# A nanobody against a DUF7668 protein

The target is a DUF7668 domain-containing protein from Pseudonocardiaceae, possibly one domain of it: MIPPEAVNAVQGAVALLADGDYTALQNLTQGRRFSADEIATAVREYGHKLVWPPAEALHDPDVPATERMVDGRRHIEVEFRLWTEDEGQSKFTITLILTEVLERVFGVEIATLGPA

The starting nanobody: QVQLVESGGGSVQAGGSLRLSCAASGNTSSIYVLGWFRQAPGKEREGVAALFLDDGKTYYADSVKGRFTVSLDNAKNTVYLQMNSLKPEDTALYYCAAYKYNSRSGRIIPAVLLYWGQGTQVTVSA

Numbering runs sequentially along each chain, without an antibody scheme. Structures and changes in binding are all computed, and none has been checked by experiment.

The site includes a helical surface of the target, with Asn8, Gln11, Gly12, Leu16 and Asp19, and the nearby loop residue Trp52. The nanobody's CDR3 lies here. Alongside, the target's Val101 to Phe106 form strands and a loop, whose Arg104 faces CDR2. Each design edits the nanobody and is compared with the parent, the best design so far.

## CDR2 and CDR3 at the target's 101–106 segment

What does Phe52Ser do, given that this CDR2 ring rests against the target's Arg104 and Val105? The edit is predicted to be damaging, and no reliable pose emerges. Serine is probably too small and polar to cover valine and the aliphatic stem of arginine.

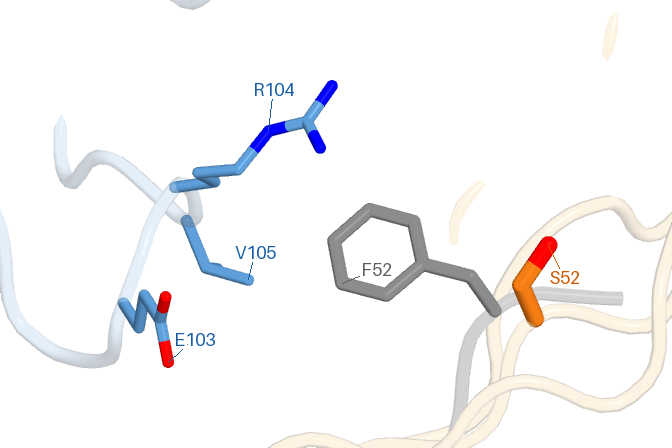
Phe52Ser near the target's Glu103, Arg104 and Val105, with the old side chain gray, the new one orange and target residues blue. Throughout, dashed lines are the polar contacts of just the one model drawn; the text counts only contacts that most of the models share.

How does Asp55Glu + Tyr99Ile + Leu113Val fare? Asp55 forms a salt bridge with the target's Arg104, Tyr99 lies against its Val105 and hydrogen-bonds to its Phe106 backbone, and Leu113 meets its Leu16. The calculation disfavors the design and cannot place it confidently. All three side chains change reach, so none can be singled out.

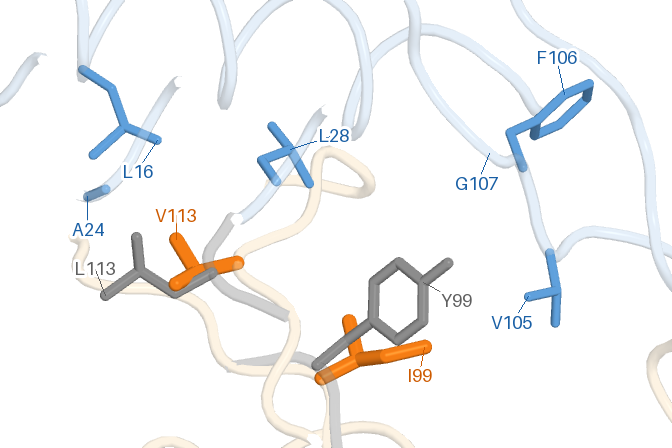
Tyr99Ile and Leu113Val on the parent's pose, near the target's Leu16, Val105 and Phe106.

What about Phe52Glu + Lys57Gln + Pro110Leu? Besides the ring at 52, this replaces a lysine grazing the target's Arg104 and a proline against its Gln11. The set is predicted to be damaging, with the pose uncertain. Glutamate could pair with arginine, but may be a poor cover for the neighboring valine.

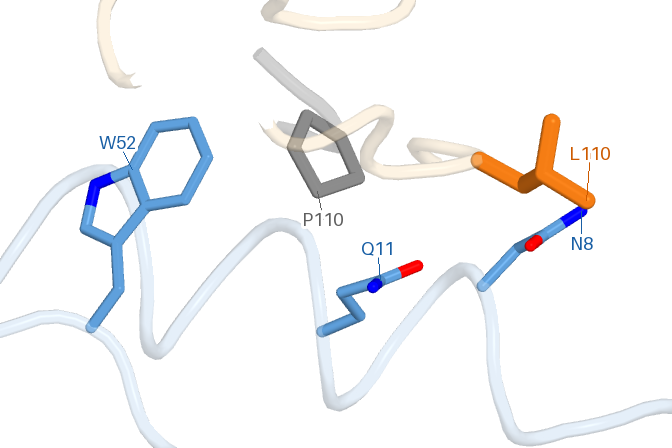
Pro110Leu on the parent's pose, near the target's Asn8, Gln11 and Trp52.

## Along the target's helical surface

What follows from Asn102Ser + Ala111Gly + Leu114Ala? Ala111 sits on the target's Gly12, while Asn102 brushes its Leu16 and Leu114 its Leu28 and Gln30. This design is disfavored by the calculation and has no dependable pose. Every edit removes bulk, and glycine may also loosen CDR3.

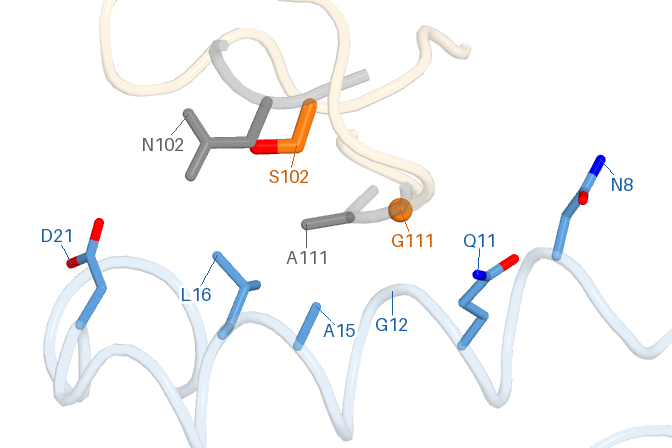
Ala111Gly and Asn102Ser near the target's Gly12, Ala15 and Leu16.

How does the nanobody respond to Tyr32Gly + Tyr59Asn + Leu113Val? Tyr32 skims the target's Asn8, Tyr59 lies along its Glu103 and Arg104 and hydrogen-bonds to the latter, and Leu113 meets its Leu16. The combination is predicted to be damaging, leaving the placement unresolved. Losing two aromatic rings plausibly costs contact surface.

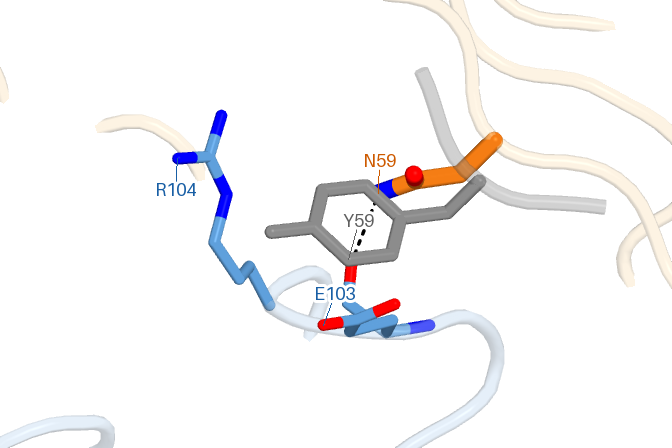
Tyr59Asn near the target's Glu103 and Arg104.

What happens with Ile109Trp + Ala111Gly + Val112Ser, where the old side chains rest on the target's Trp52, Gly12 and Asn8, respectively? The calculation disfavors it, and no convincing complex forms. Tryptophan may be too bulky, or the two smaller residues may leave gaps.

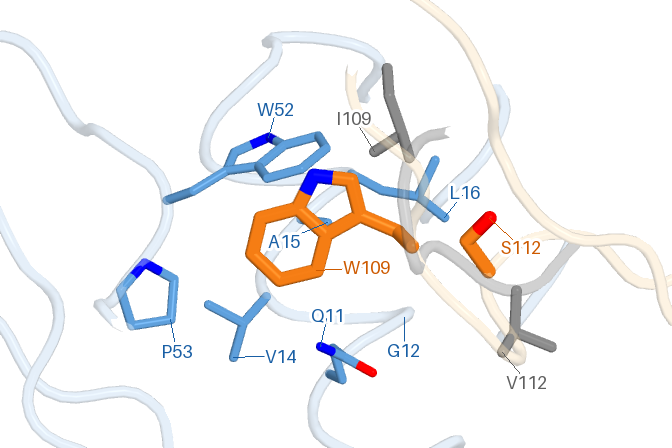
Ile109Trp and Val112Ser on the parent's pose, near the target's Gln11, Gly12 and Trp52.

And Phe52Tyr + Tyr99Trp + Val112Thr? Both old rings touch the target's Val105, and the valine touches its Asn8. These edits are predicted to be damaging and yield no trustworthy pose. Each keeps a family resemblance, but added bulk or hydroxyl groups could still upset a close fit.

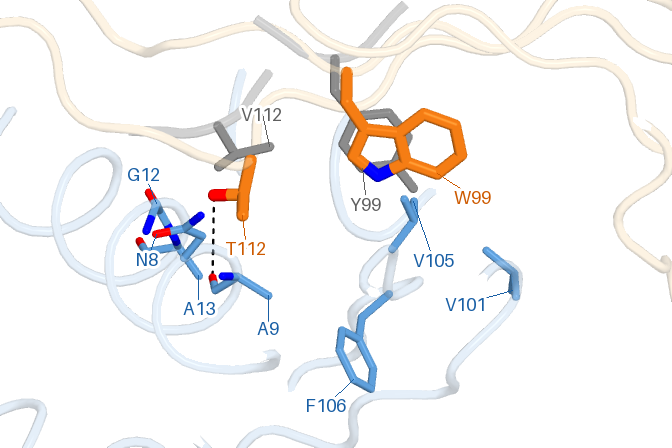
Val112Thr and Tyr99Trp near the target's Asn8, Ala9, Val105 and Phe106.

## CDR2 around the target's Arg104

What comes of Phe52Tyr + Asp54Leu + Asp55Glu? All three old residues meet the target's Arg104: Phe52 by packing, Asp54 lightly and Asp55 through a salt bridge. The design is disfavored by the calculation, its pose undetermined. Removing one negative charge and moving another may suit the arginine less well.

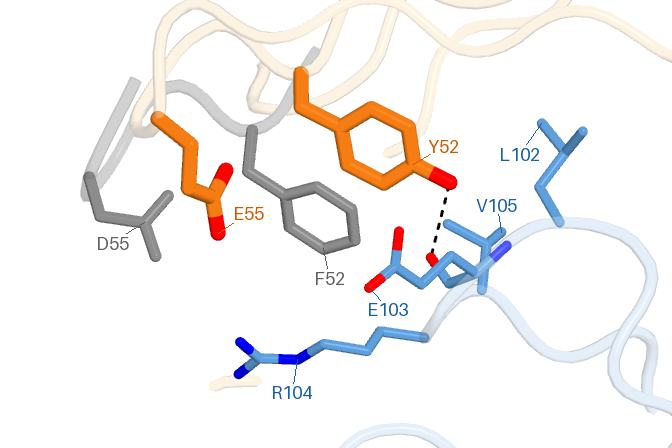
Phe52Tyr and Asp55Glu near the target's Glu103, Arg104 and Val105.

What does Asp55Leu do alone, at the salt bridge to the target's Arg104? It is predicted to be damaging, and the nanobody cannot be placed reliably. Leucine has a similar branched shape but no charge, which suggests that the carboxylate matters.

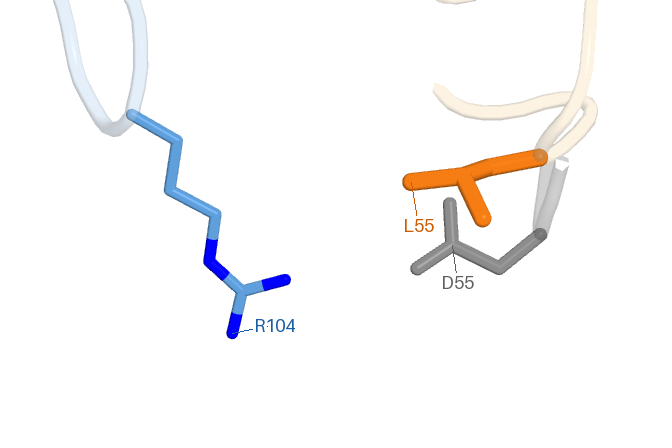
Asp55Leu near the target's Arg104.

How does Phe52His + Tyr59His + Pro110Leu compare? The two old rings pack against the target's Arg104, and the proline against its Gln11. The calculation disfavors this design and settles on no firm pose. Histidine offers arginine a smaller, less electron-rich face, and losing proline may free the loop's backbone.

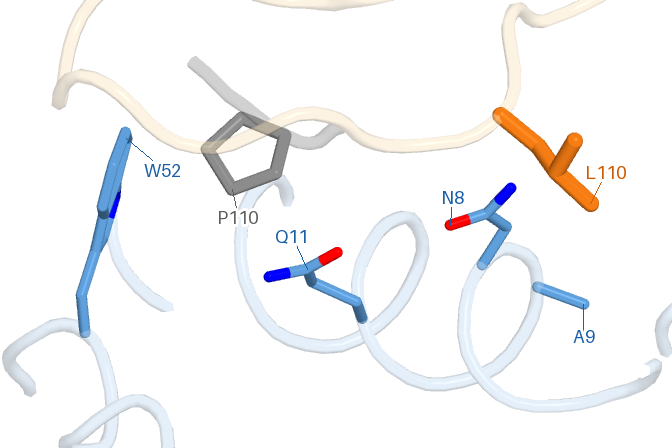
Pro110Leu on the parent's pose, near the target's Asn8, Ala9, Gln11 and Trp52.

What if the set is Phe52His + Tyr59His + Ile109Val, the third edit shortening the side chain on the target's Trp52? This too is predicted to be damaging, without a credible pose. The shared histidines become the natural suspects, though the pair is never tested alone.

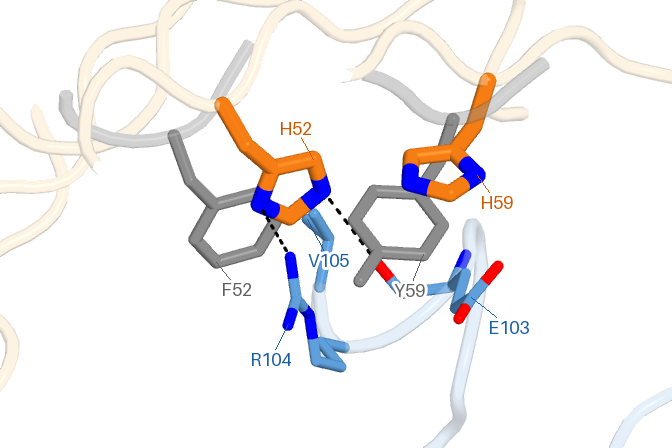
Phe52His and Tyr59His near the target's Glu103, Arg104 and Val105.

## Between the target's Trp52 and Val105

Where does Ile109Met + Ala111His + Leu114His lead? Ile109 contacts the target's Trp52, Ala111 its Gly12, and Leu114 just reaches its Leu28 and Gln30. The result is disfavored by the calculation, and the pose is unclear. Histidine may crowd the helix where alanine approaches closely.

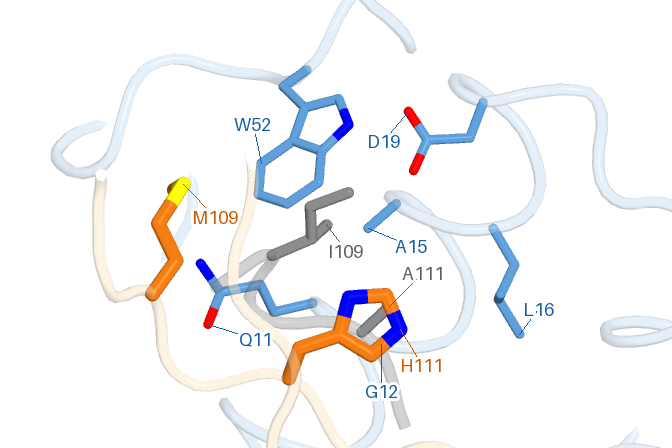
Ala111His and Ile109Met near the target's Gly12, Ala15, Leu16 and Trp52.

What about Ile109Phe + Val112Ser + Leu113Val, at the contacts with the target's Trp52, Asn8 and Leu16? The trio is predicted to be damaging and gives no secure placement. Trimming two hydrophobic side chains could mask any benefit from the ring.

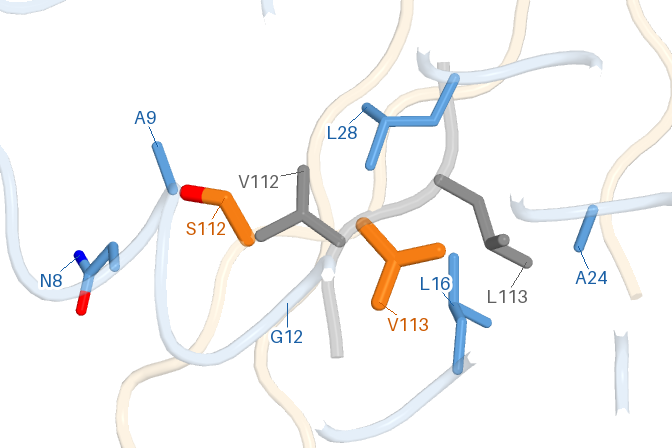
Val112Ser and Leu113Val near the target's Asn8, Ala9, Gly12 and Leu16.

What does Phe52Tyr do by itself, adding one hydroxyl to the ring on the target's Arg104 and Val105? The calculation disfavors it and finds no reliable pose. With the serine result, this suggests that the position wants a large, wholly nonpolar side chain. The starting nanobody is still the parent.

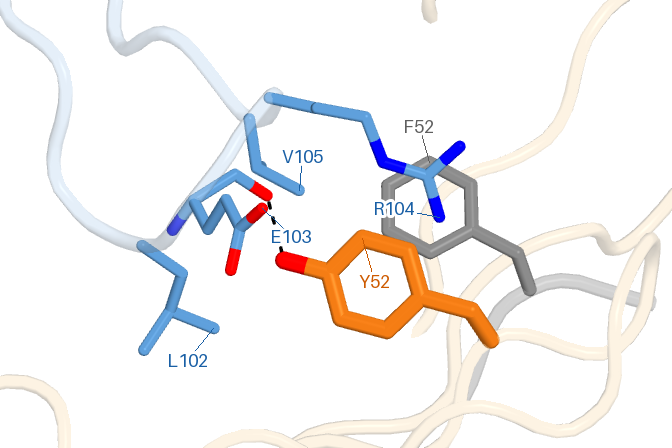
Phe52Tyr near the target's Leu102, Glu103, Arg104 and Val105.

How does Ser30Asn + Lys100Ala + Ile109Tyr fare? Ser30 and Lys100 have no lasting contact with the target, while Ile109 rests on its Trp52. The design is predicted to be advantageous and becomes the parent. Tyr109 spreads across the target's Gln11, Trp52, Pro54, Ala55 and Leu58, and hydrogen-bonds to the Pro54 backbone. A broad ring with a polar tip plausibly suits this patch. Asn30 and Ala100 make no steady target contact, but indirect contributions cannot be excluded.

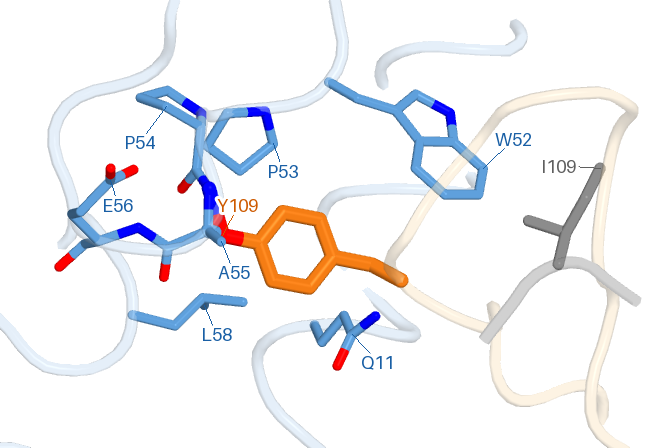
Ile109Tyr, with the earlier nanobody laid onto the new pose, near the target's Gln11, Trp52, Pro54, Ala55 and Leu58.

What does Ala111Ser do in this parent, where the alanine only grazes the target's Gly12, Ala15 and Trp52? The edit is favored by the calculation and carried forward. Ser111 packs against the target's Ala15 and Leu16, and the nanobody's Tyr32 gains a hydrogen bond to the target's Asn8. Meanwhile, the nanobody's Val112 and Leu113 lose their packing on the target's Asn8 and Leu16. A small side chain may let the loop reseat, though these exchanges do not clearly explain the gain.

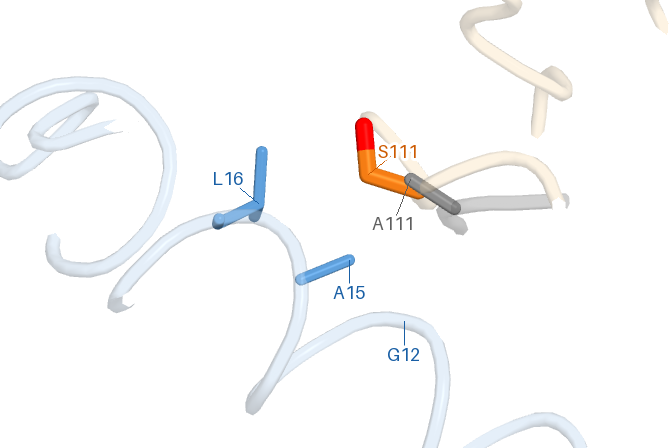
Ala111Ser near the target's Gly12, Ala15 and Leu16.

What follows from Val33Leu + Tyr99Glu + Ser111Ala? Val33 has no steady target contact, Tyr99 touches the target's Val105 and Phe106 backbone, and Ser111 meets its Ala15 and Leu16. The combination is predicted to be advantageous and is kept.

The pose shifts: Leu33 now packs on the target's Val105, Glu99 only brushes it, and Ala111 has no persistent contact. The nanobody's Pro110 gains packing on the target's Asn8 and Gln11, and its Val112 returns to Asn8. Its Arg107 loses a salt bridge to the target's Asp19, and its Tyr109 loses contact with the target's Gln11 and a hydrogen bond to the Pro53 backbone. The longer leucine may take over from tyrosine in covering the valine, but no edit is isolated.

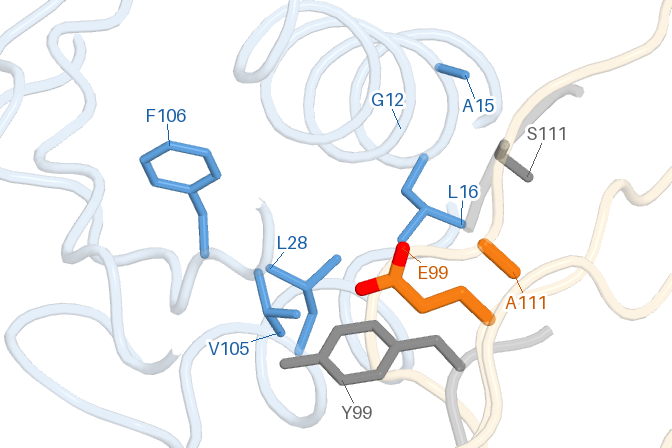
Tyr99Glu and Ser111Ala near the target's Ala15, Leu16, Val105 and Phe106.

## The whole interface

That design is the best overall, carrying Ser30Asn + Val33Leu + Tyr99Glu + Lys100Ala + Ile109Tyr, with position 111 back to alanine. The calculation favors it over the start by a large margin, with moderate confidence in the interface.

Its sequence: QVQLVESGGGSVQAGGSLRLSCAASGNTSNIYLLGWFRQAPGKEREGVAALFLDDGKTYYADSVKGRFTVSLDNAKNTVYLQMNSLKPEDTALYYCAAEAYNSRSGRIYPAVLLYWGQGTQVTVSA

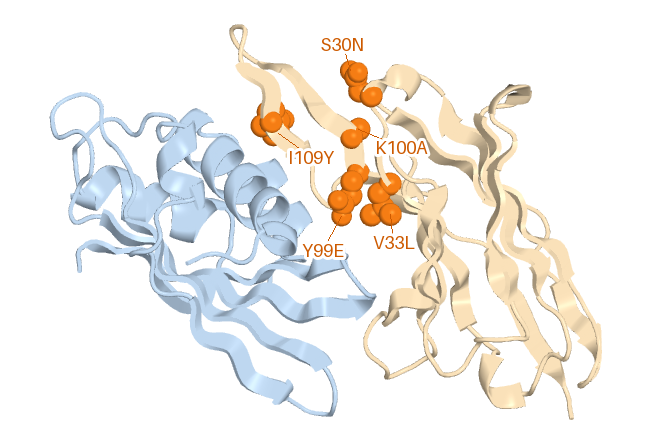
The final complex, with the target pale blue, the nanobody pale orange and side chains that differ from the start as orange spheres.

The predictions favor aromatic and acidic partners around the target's Arg104. The nanobody's Phe52 and Tyr59 pack against it, and Asp54 and Asp55 form salt bridges. Single edits support Phe52 and Asp55 most directly. The target's neighboring valines take hydrophobic cover, Val105 from the nanobody's Leu33, Phe52 and Leu113, and Val101 from its Phe37.

On the helical side, the favored design puts Tyr109 against the target's Ala15, Leu16 and Trp52, Pro110 and Val112 against its Asn8, and Leu114 against its Ala24 and Leu28. Position 111 stays small, as alanine or serine. Three polar contacts add to these: the nanobody's Tyr32 with the target's Asn8, its Glu44 with the target's Arg32, and its own Arg104 with the target's Asp19.

The predictions argue against shrinking Phe52 or adding a hydroxyl to it, and against replacing Asp55 with a nonpolar residue. More tentatively, since these edits come only in combinations, they discourage smaller side chains at the nanobody's positions 59, 112 and 113, leucine at 110, and glycine or histidine at 111.